How does a small protein hold on to a surface that is part greasy and part charged? The site considered here, on a thioester dehydrase family protein from Terasakiella, brings together helical surface, a strand edge and loops that mix aromatic and polar groups. A binder has to cover the nonpolar parts while repaying the polar ones for the water they lose.

The target sequence: MWKESKQEPDILAERHQGTLIELDLCPQSDLFQFQGHFPEQPILPGVGQLDWAVRFATDRFSLTQTIAEISQLKFRDLMLPEVQITLKLDLQKEKNRVVFSYTSGEKTFSSGIIKLSDQ

The starting binder, a 93-residue miniprotein: GGNISIRTLITIAILLRKLKEEDPEDYEEYKKLLEENGVTIEEEEDEDEDIIYLEANGKKIIVRFEKSDYNEFFMTKEEIEKLKLEMLKEVLQ

Predicted complex (target, then binder):
């Protein structure tokens, strides 16, 4: 018996410039996050989008702080399976935060600010 | 064991905000159930923001929702009910 939970998107490309990281992601249709959401049209739930932003930011910036605050959280458009998107992560050290957005061209799907603890 | 993650608290904040908007009676019932099970919930709002403070198991989170932007969360009733159950299970662990 195996237990495999596919909860992370395929990463197609990655770019780094200072404290800015861009990840080209493809949310594959067999992700756990699409189960039951929605039978006629799978959509990546907003909480899943935030979870990926937190996990990738923590990993890529090797963050040791916990999250103290989430602000300016916006979900403006639907994220669909098999559609390439870019996650932008901007670590603003002076403000102790990571700003994230999910985009495709001029379209913004979601964005927010992850404020880190002072520890 | 028995630790609520920060991500769980963030999810609860989002869910509470959505419930308050769409089903205030269910929101009050769910909020009471969470509070009975060790989640401290405080809320503030002004003309610009709705703010939810959550604390459980020594962990705290603040989630701010701006009123001026398009903040519609694309959650169906089906997803809301699924998340209500999942978050309650996390709280009860």
């Amino acid at each position: 018996m195996w237990k495999e939970s596919k909860q992370e998107p395929d990463i197609l490309a990655e770019r780094h410039q200072g404290t800015l990281i861009e990840l080209d992601l493809c949310p594959q249709s067999d992700l756990f996050q699409f189960q039951g959401h929605f039978p006629e049209q799978p959509i990546l739930p907003g909480v899943g989008q935030l979870d990926w932003a937190v996990r990738f930011a923590t990993d890529r910036f090797s963050l040791t702080q916990t999250i103290a605050e989430i602000s300016q959280l916006k979900f403006r458009d639907l994220m669909l399976p098999e559609v390439q998107i870019t996650l932008k992560l901007d670590l603003q050290k002076e403000k102790n935060r990571v700003v994230f957005s999910y985009t495709s061209g001029e379209k913004t799907f979601s964005s927010g600010i992850i404020k880190l603890s002072d520890q | 064991g028995g630790n609520i993650s920060i991500r769980t608290l963030i999810t609860i904040a989002i869910l509470l905000r959505k419930l308050k908007e769409e089903d205030p009676e269910d929101y009050e019932e769910y909020k009471k159930l969470l509070e009975e099970n060790g989640v401290t919930i405080e809320e503030e709002e002004d003309e610009d923001e709705d703010i939810i403070y959550l604390e459980a198991n020594g962990k705290k989170i603040i989630v701010r929702f701006e009123k001026s932007d398009y903040n519609e969360f694309f959650m169906t009733k089906e997803e809301i009910e699924k998340l209500k159950l999942e978050m309650l299970k996390e709280v009860l662990q």

All structures and binding changes described here are computed, not measured.

At the start, the binder's first helix lies against the target's Val47, Leu50 and Asp51. Its third strand pairs with the target's strand at Ala68 and Ile70, and the following loop and helix reach target residues around His37 and Phe75. Every replacement is made in the binder, and each trial is compared with the working design, the best one so far.

Trial 1 changes isoleucine 14 to phenylalanine and phenylalanine 74 to glutamine, which increases the predicted affinity. In the first helix, Ile14 touches the target's Val47 and Leu73, whereas Phe14 also reaches Leu50 and Phe75. A broad ring plausibly covers this nonpolar patch more fully. In the binder's loop, Gln74 gives up the old ring's contacts with target residues Phe75 to Leu78 and only grazes His37 and Pro45. Neither replacement is tested alone, and both enter the working design.

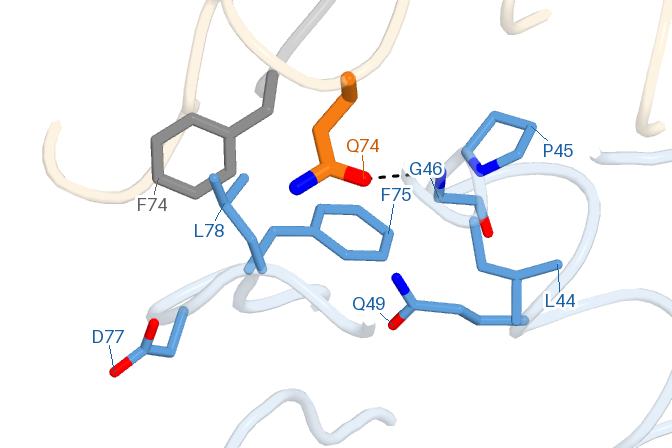
Phenylalanine 74 to glutamine, with the old side chain in gray, the new one in orange and target residues, including Pro45, Phe75 and Leu78, in blue. These views use one predicted model apiece and draw its polar contacts as dashes; the text follows the consensus of the predictions, so the two can differ.

In trial 2, arginine 64 to proline is expected to weaken binding greatly. Arg64, in the third strand, forms a salt bridge with the target's Glu69 and a backbone hydrogen bond with its Ile70. Proline has neither a charge nor a backbone NH, and it fits poorly in strands, which may be why no reliable complex emerges. Arg64 stays.

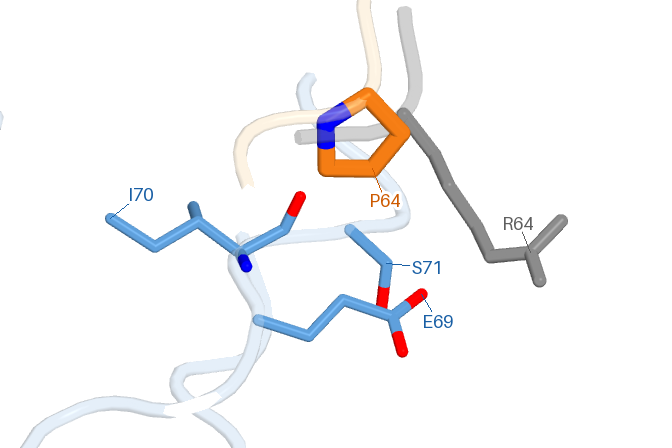
Arginine 64 to proline, beside the target's Glu69, Ile70 and Ser71.

With isoleucine 62 to histidine and glutamine 74 to proline in trial 3, the target is predicted to be engaged far less well. His62 keeps the strand's backbone bonds to the target's Ala68 and Ile70, and Pro74 merely trades light contacts for another with the target's Phe38. These contacts do not explain the loss, although histidine generally favors strands less than isoleucine does. Both replacements are dropped.

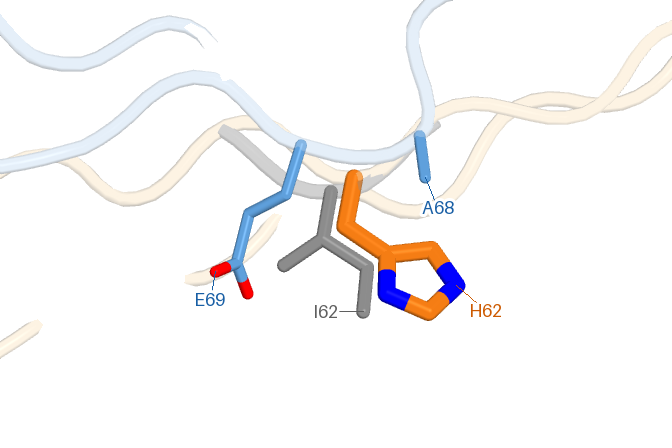
Isoleucine 62 to histidine, near the target's Ala68 and Glu69.

Trial 4 takes phenylalanine 14 to leucine and lysine 60 to glycine. Predicted affinity falls sharply. Leu14 holds the target's Val47 but lets go of Leu50, Leu73 and Phe75. Gly60 loses only a faint touch on the target's Ile67 and Ala68, though it could also make the binder's strand floppier. The uncovered patch is a likely contributor, and the working design stands.

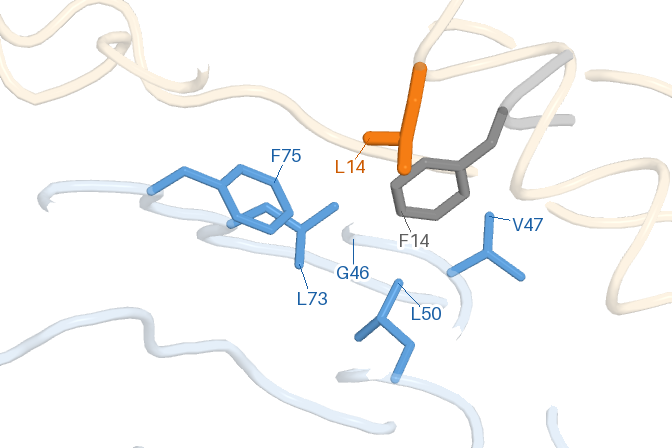
Phenylalanine 14 to leucine, among the target's Val47, Leu50, Leu73 and Phe75.

For trial 5, isoleucine 6 to phenylalanine and glutamine 74 to asparagine, the modeled complex suggests looser binding. Phe6, in the first helix, extends from the target's Ile67 to Glu69 and Ile70, and Asn74 rests on its Phe38. However, the binder shifts: its Ile10 leaves the target's Ile70, and its Arg7 leaves Val54. The added bulk may displace neighbors that were already well seated. Neither replacement is kept.

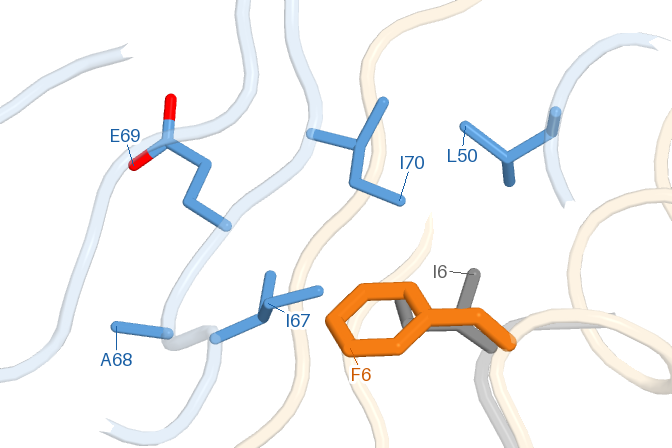
Isoleucine 6 to phenylalanine, near the target's Ile67, Glu69 and Ile70, with the old binder laid onto the new pose.

Trial 6, isoleucine 62 to phenylalanine with valine 63 to tyrosine, greatly decreases the predicted affinity. Ile62 supplies backbone pairing, and Val63 sits against the target's Ile70. The variant has no dependable placement, so its contacts cannot be read. Two adjacent rings may crowd a stretch suited to compact, branched side chains. The original pair remains.

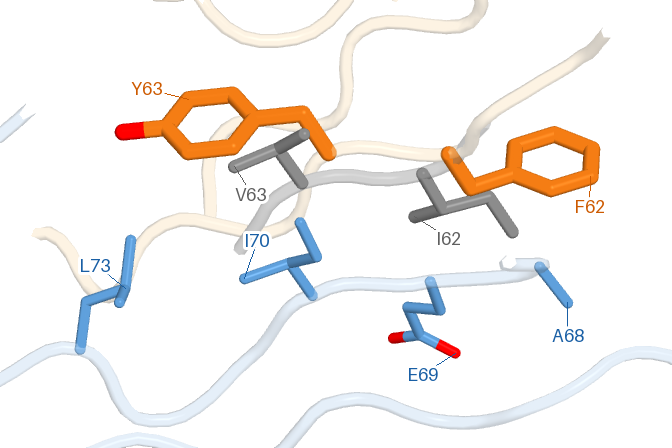
Isoleucine 62 to phenylalanine and valine 63 to tyrosine, by the target's Ala68, Glu69, Ile70 and Leu73.

In trial 7, isoleucine 52 to phenylalanine and threonine 76 to serine are expected to improve binding. Position 52, in the second strand, has no lasting target contact in either form. Thr76 only brushes the target's His37 and Phe38, but Ser76 lies against Phe38 and hydrogen-bonds to the backbone of Gly36. Shedding a methyl group may let the hydroxyl approach more closely, though an indirect effect of Phe52 is also possible. Both are carried forward.

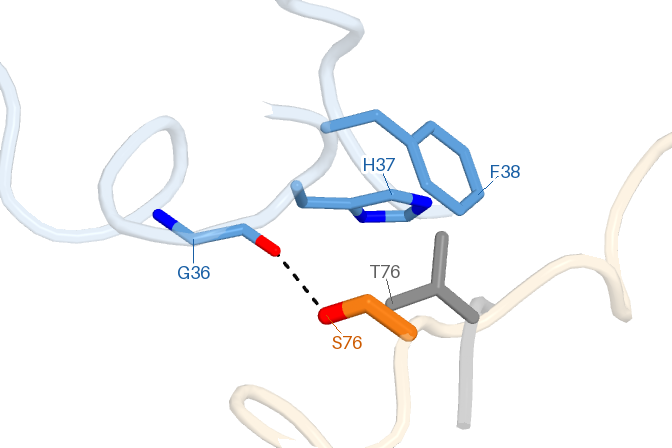
Threonine 76 to serine, next to the target's Gly36, His37 and Phe38.

With arginine 64 to asparagine and serine 76 to tyrosine in trial 8, the modeled binder engages the target much more weakly. Asn64 keeps the backbone bond to the target's Ile70 and adds one to Leu73, but loses the salt bridge to Glu69. Tyr76 lies on the target's Phe38 and Pro39 without bonding to Gly36. The new contacts apparently cannot replace these specific polar links, and the pair is set aside.

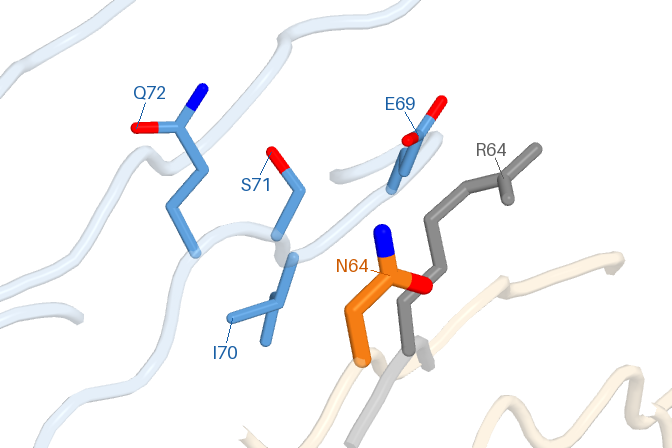
Arginine 64 to asparagine, along the target's strand from Glu69 to Gln72.

Trial 9 combines isoleucine 6 to leucine with phenylalanine 14 to leucine. Predicted affinity is much worse, and no trustworthy pose is found. Ile6 ordinarily meets the target's Ile67, while Phe14 now spans Gly46, Val47, Leu50, Leu73 and Phe75. Both replacements stay hydrophobic, which suggests that shape matters as well as greasiness. The working design is unchanged.

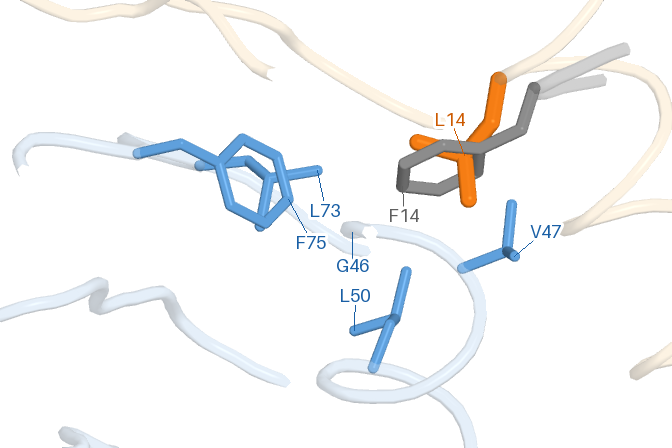
Phenylalanine 14 to leucine, with the target's Gly46, Val47, Leu50, Leu73 and Phe75.

For trial 10, phenylalanine 14 to alanine and aspartate 69 to tyrosine, the model suggests a looser hold. Ala14 scarcely reaches the target's Val47. Tyr69, in the binder's loop, still leans on the target's Lys74 and Phe75 but lacks the aspartate's hydrogen bond to the Phe75 backbone. Binder contacts with the target's His37 and Phe38 also lapse. With losses in several places, neither replacement can be singled out, and neither is kept.

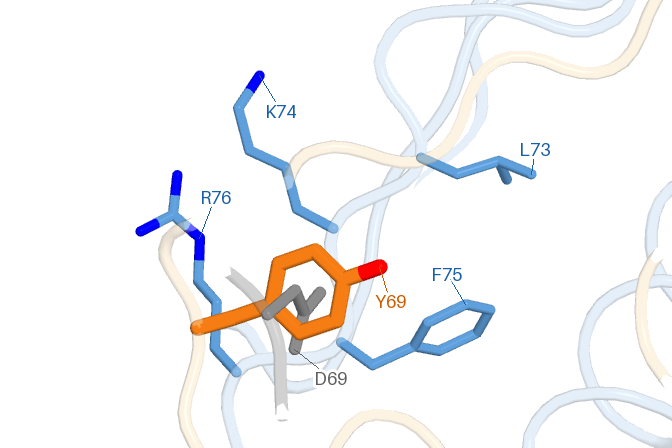
Aspartate 69 to tyrosine, near the target's Lys74, Phe75 and Arg76.

Trial 11 pairs phenylalanine 14 to isoleucine with aspartate 69 to tyrosine, and strongly decreases the predicted affinity. Ile14 covers just Val47 and Leu50 of the target's patch, and Tyr69 again lacks the backbone bond, now lying against the target's Lys74 and Arg76. Isoleucine fares worse than alanine did with the same partner, so side-chain size alone cannot explain position 14. Phe14 and Asp69 stay.

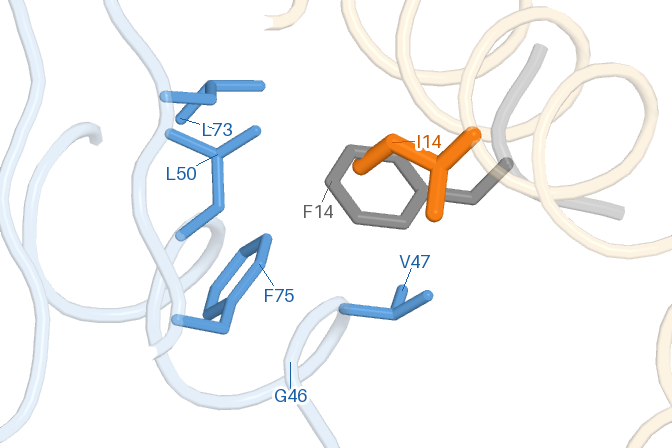
Phenylalanine 14 to isoleucine, facing the target's Val47, Leu50, Leu73 and Phe75.

In trial 12, glutamate 66 to aspartate and serine 76 to alanine are expected to weaken binding. Asp66, in the third strand, gains a backbone bond to the target's Leu73 but, being one carbon shorter, no longer forms a salt bridge with Lys74. Ala76 has no hydroxyl to offer the target's Gly36. Each modest trim removes a polar link that probably depends on precise geometry, and both are discarded.

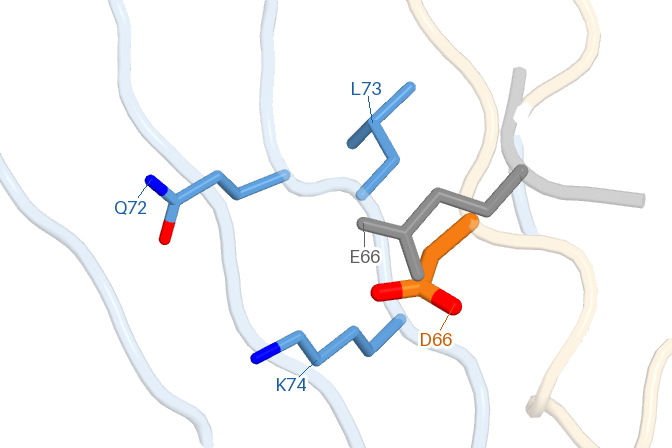
Glutamate 66 to aspartate, beside the target's Gln72, Leu73 and Lys74.

With glutamate 79 to leucine in trial 13, the target is predicted to be engaged better. Leu79, in the third helix, loses the glutamate's hydrogen bond to the target's His37 but still rests against His37 and Pro45. Nearby, the binder's Leu83 meets the target's Phe32, and its Lys82 gains a hydrogen bond to Gln35. Burying leucine among these rings probably costs less than burying a charge. This lone replacement earns the credit and joins the working design.

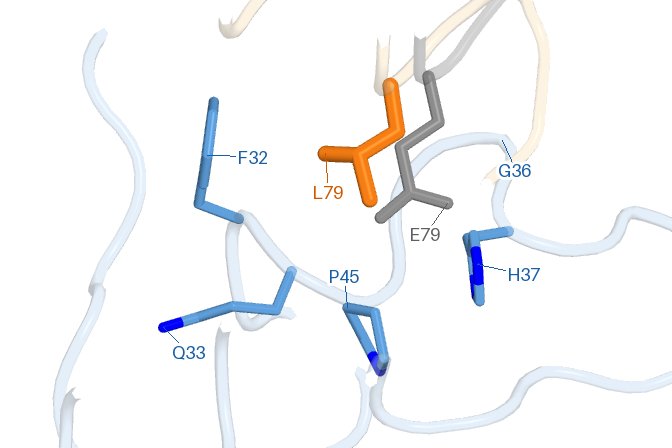
Glutamate 79 to leucine, among the target's Phe32, His37 and Pro45.

Trial 14 takes isoleucine 61 to tyrosine and lysine 82 to valine. Predicted affinity drops steeply, leaving the pose uncertain. Ile61 lies along the target's Ile67, Ala68 and Glu69, where tyrosine may be too bulky. Valine, in turn, cannot reproduce the hydrogen bond from Lys82 to the target's Gln35. Either could be responsible, and neither is adopted.

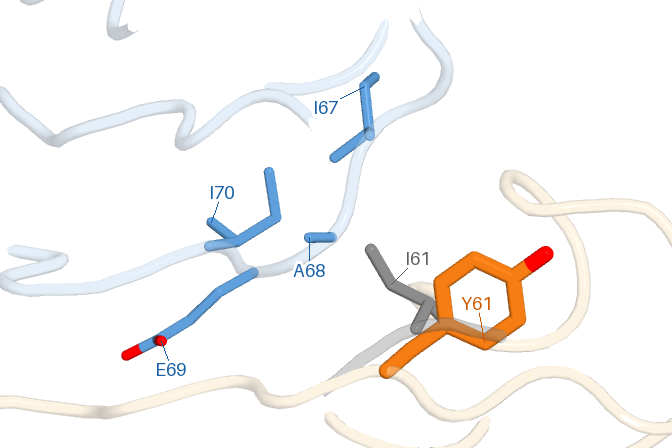
Isoleucine 61 to tyrosine, alongside the target's Ile67 to Ile70.

For trial 15, phenylalanine 14 to isoleucine and lysine 60 to tyrosine, the modeled complex points to looser binding. Tyr60 skims the target's Ile67 and Ala68 just as lysine does. Ile14 retains only the target's Val47, which the binder's Thr11 now leaves. Poorer coverage of the patch seems the likelier cause, and the working design holds.

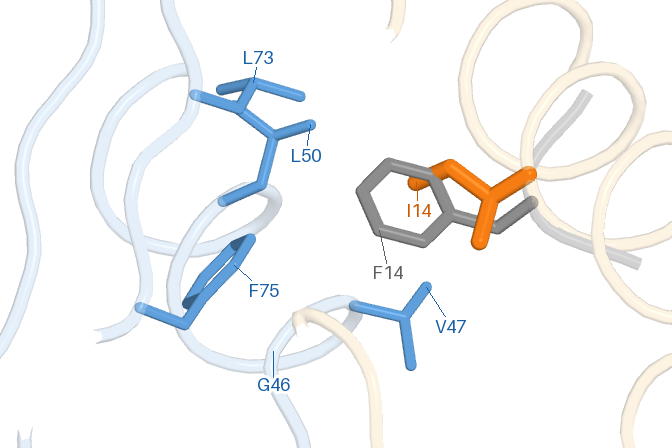
Phenylalanine 14 to isoleucine, shown against the target's Gly46, Val47, Leu50, Leu73 and Phe75.

Trial 16, arginine 7 to tyrosine with isoleucine 61 to lysine, decreases the predicted affinity by a wide margin. Arg7, in the first helix, pairs with the target's Asp51 and rests on Val54, despite the like charge of nearby Arg55. Tyrosine cannot make that salt bridge, and Lys61 puts a charge where isoleucine met the target's Ile67. Lacking a credible pose, these explanations remain tentative. Both replacements are rejected.

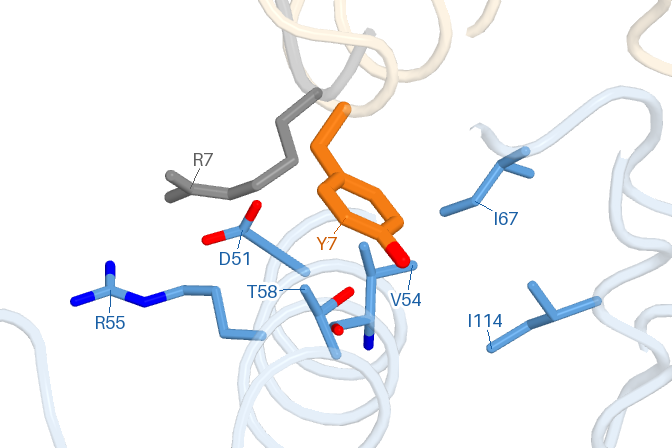
Arginine 7 to tyrosine, near the target's Asp51, Val54 and Arg55, with the variant laid onto the earlier design's pose.

In trial 17, glutamate 72 to glycine and phenylalanine 73 to isoleucine are expected to improve binding. Both old loop residues lean on the target's Phe75, whereas Gly72 hardly touches the target and Ile73 has no stable contact. Instead, the binder's Asn71 settles on Phe75 and hydrogen-bonds to its backbone, and Glu66 lies against the target's Lys74. A slimmer, more flexible loop may let these neighbors move into place. Both replacements are kept.

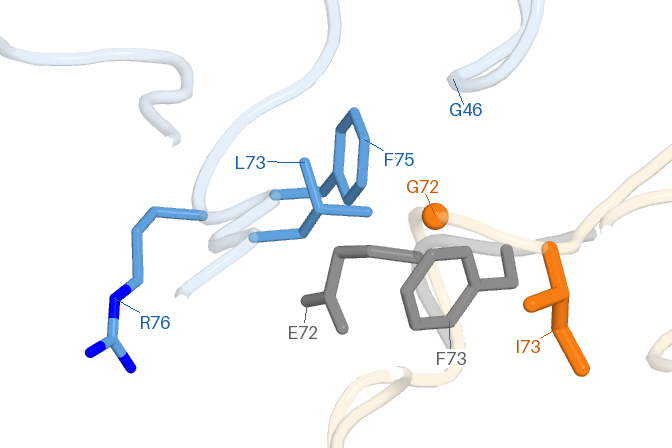
Glutamate 72 to glycine and phenylalanine 73 to isoleucine, near the target's Gly46, Leu73, Phe75 and Arg76.

With asparagine 57 to glycine and serine 68 to glutamate in trial 18, the target is predicted to be engaged about as well as before. Neither loop position contacts it consistently, before or after, which fits the neutral outcome. The binder's Ile61 slips off the target's Glu69, and the pair is not retained.

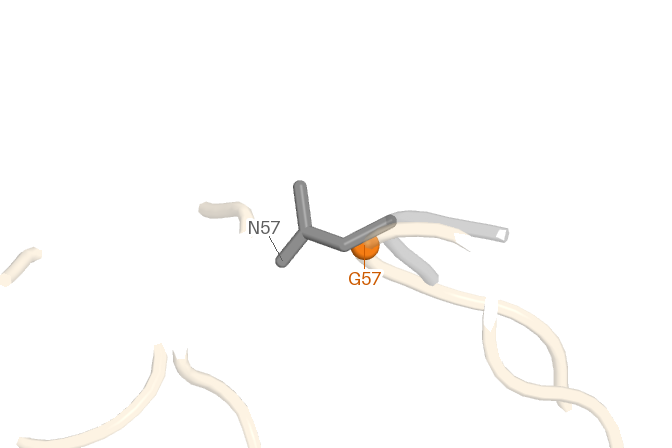
Asparagine 57 to glycine, with no target residue close enough to be drawn.

The best design is therefore that of trial 17, which carries Phe14, Phe52, Gly72, Ile73, Gln74, Ser76 and Leu79. It has a confidently modeled interface and is predicted to bind far better than the start.

Its sequence: GGNISIRTLITIAFLLRKLKEEDPEDYEEYKKLLEENGVTIEEEEDEDEDIFYLEANGKKIIVRFEKSDYNGIQMSKELIEKLKLEMLKEVLQ

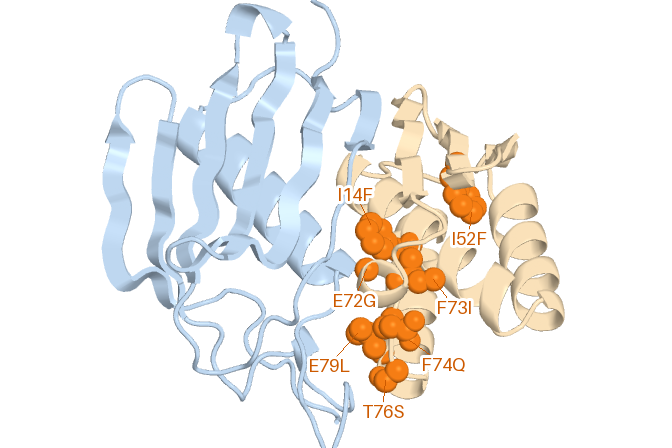
The whole final complex, with the target in pale blue, the binder in pale orange and side chains that differ from the start as orange spheres.

For this target, the predictions favor a binder helix with phenylalanine at position 14, over the target's Val47, Leu50 and Leu73, and arginine at 7, opposite its Asp51. They favor an intact pairing strand, with compact, branched residues at binder positions 61 to 63 and with Arg64 and Glu66 reaching the target's Glu69 and Lys74. In the binder's loop, they favor small polar side chains that meet target backbone: Asp69 and Asn71 at Phe75, and Ser76 at Gly36. In the following helix, they favor leucine at 79 against the target's Phe32, His37 and Pro45, with Lys82 reaching its Gln35.

They argue against proline or added bulk in the pairing strand, aliphatic substitutes for the ring at 14, a charge at 79 and shortened salt-bridge partners. Only positions 64 and 79 are tested alone, so the other preferences rest on paired replacements and modeled contacts.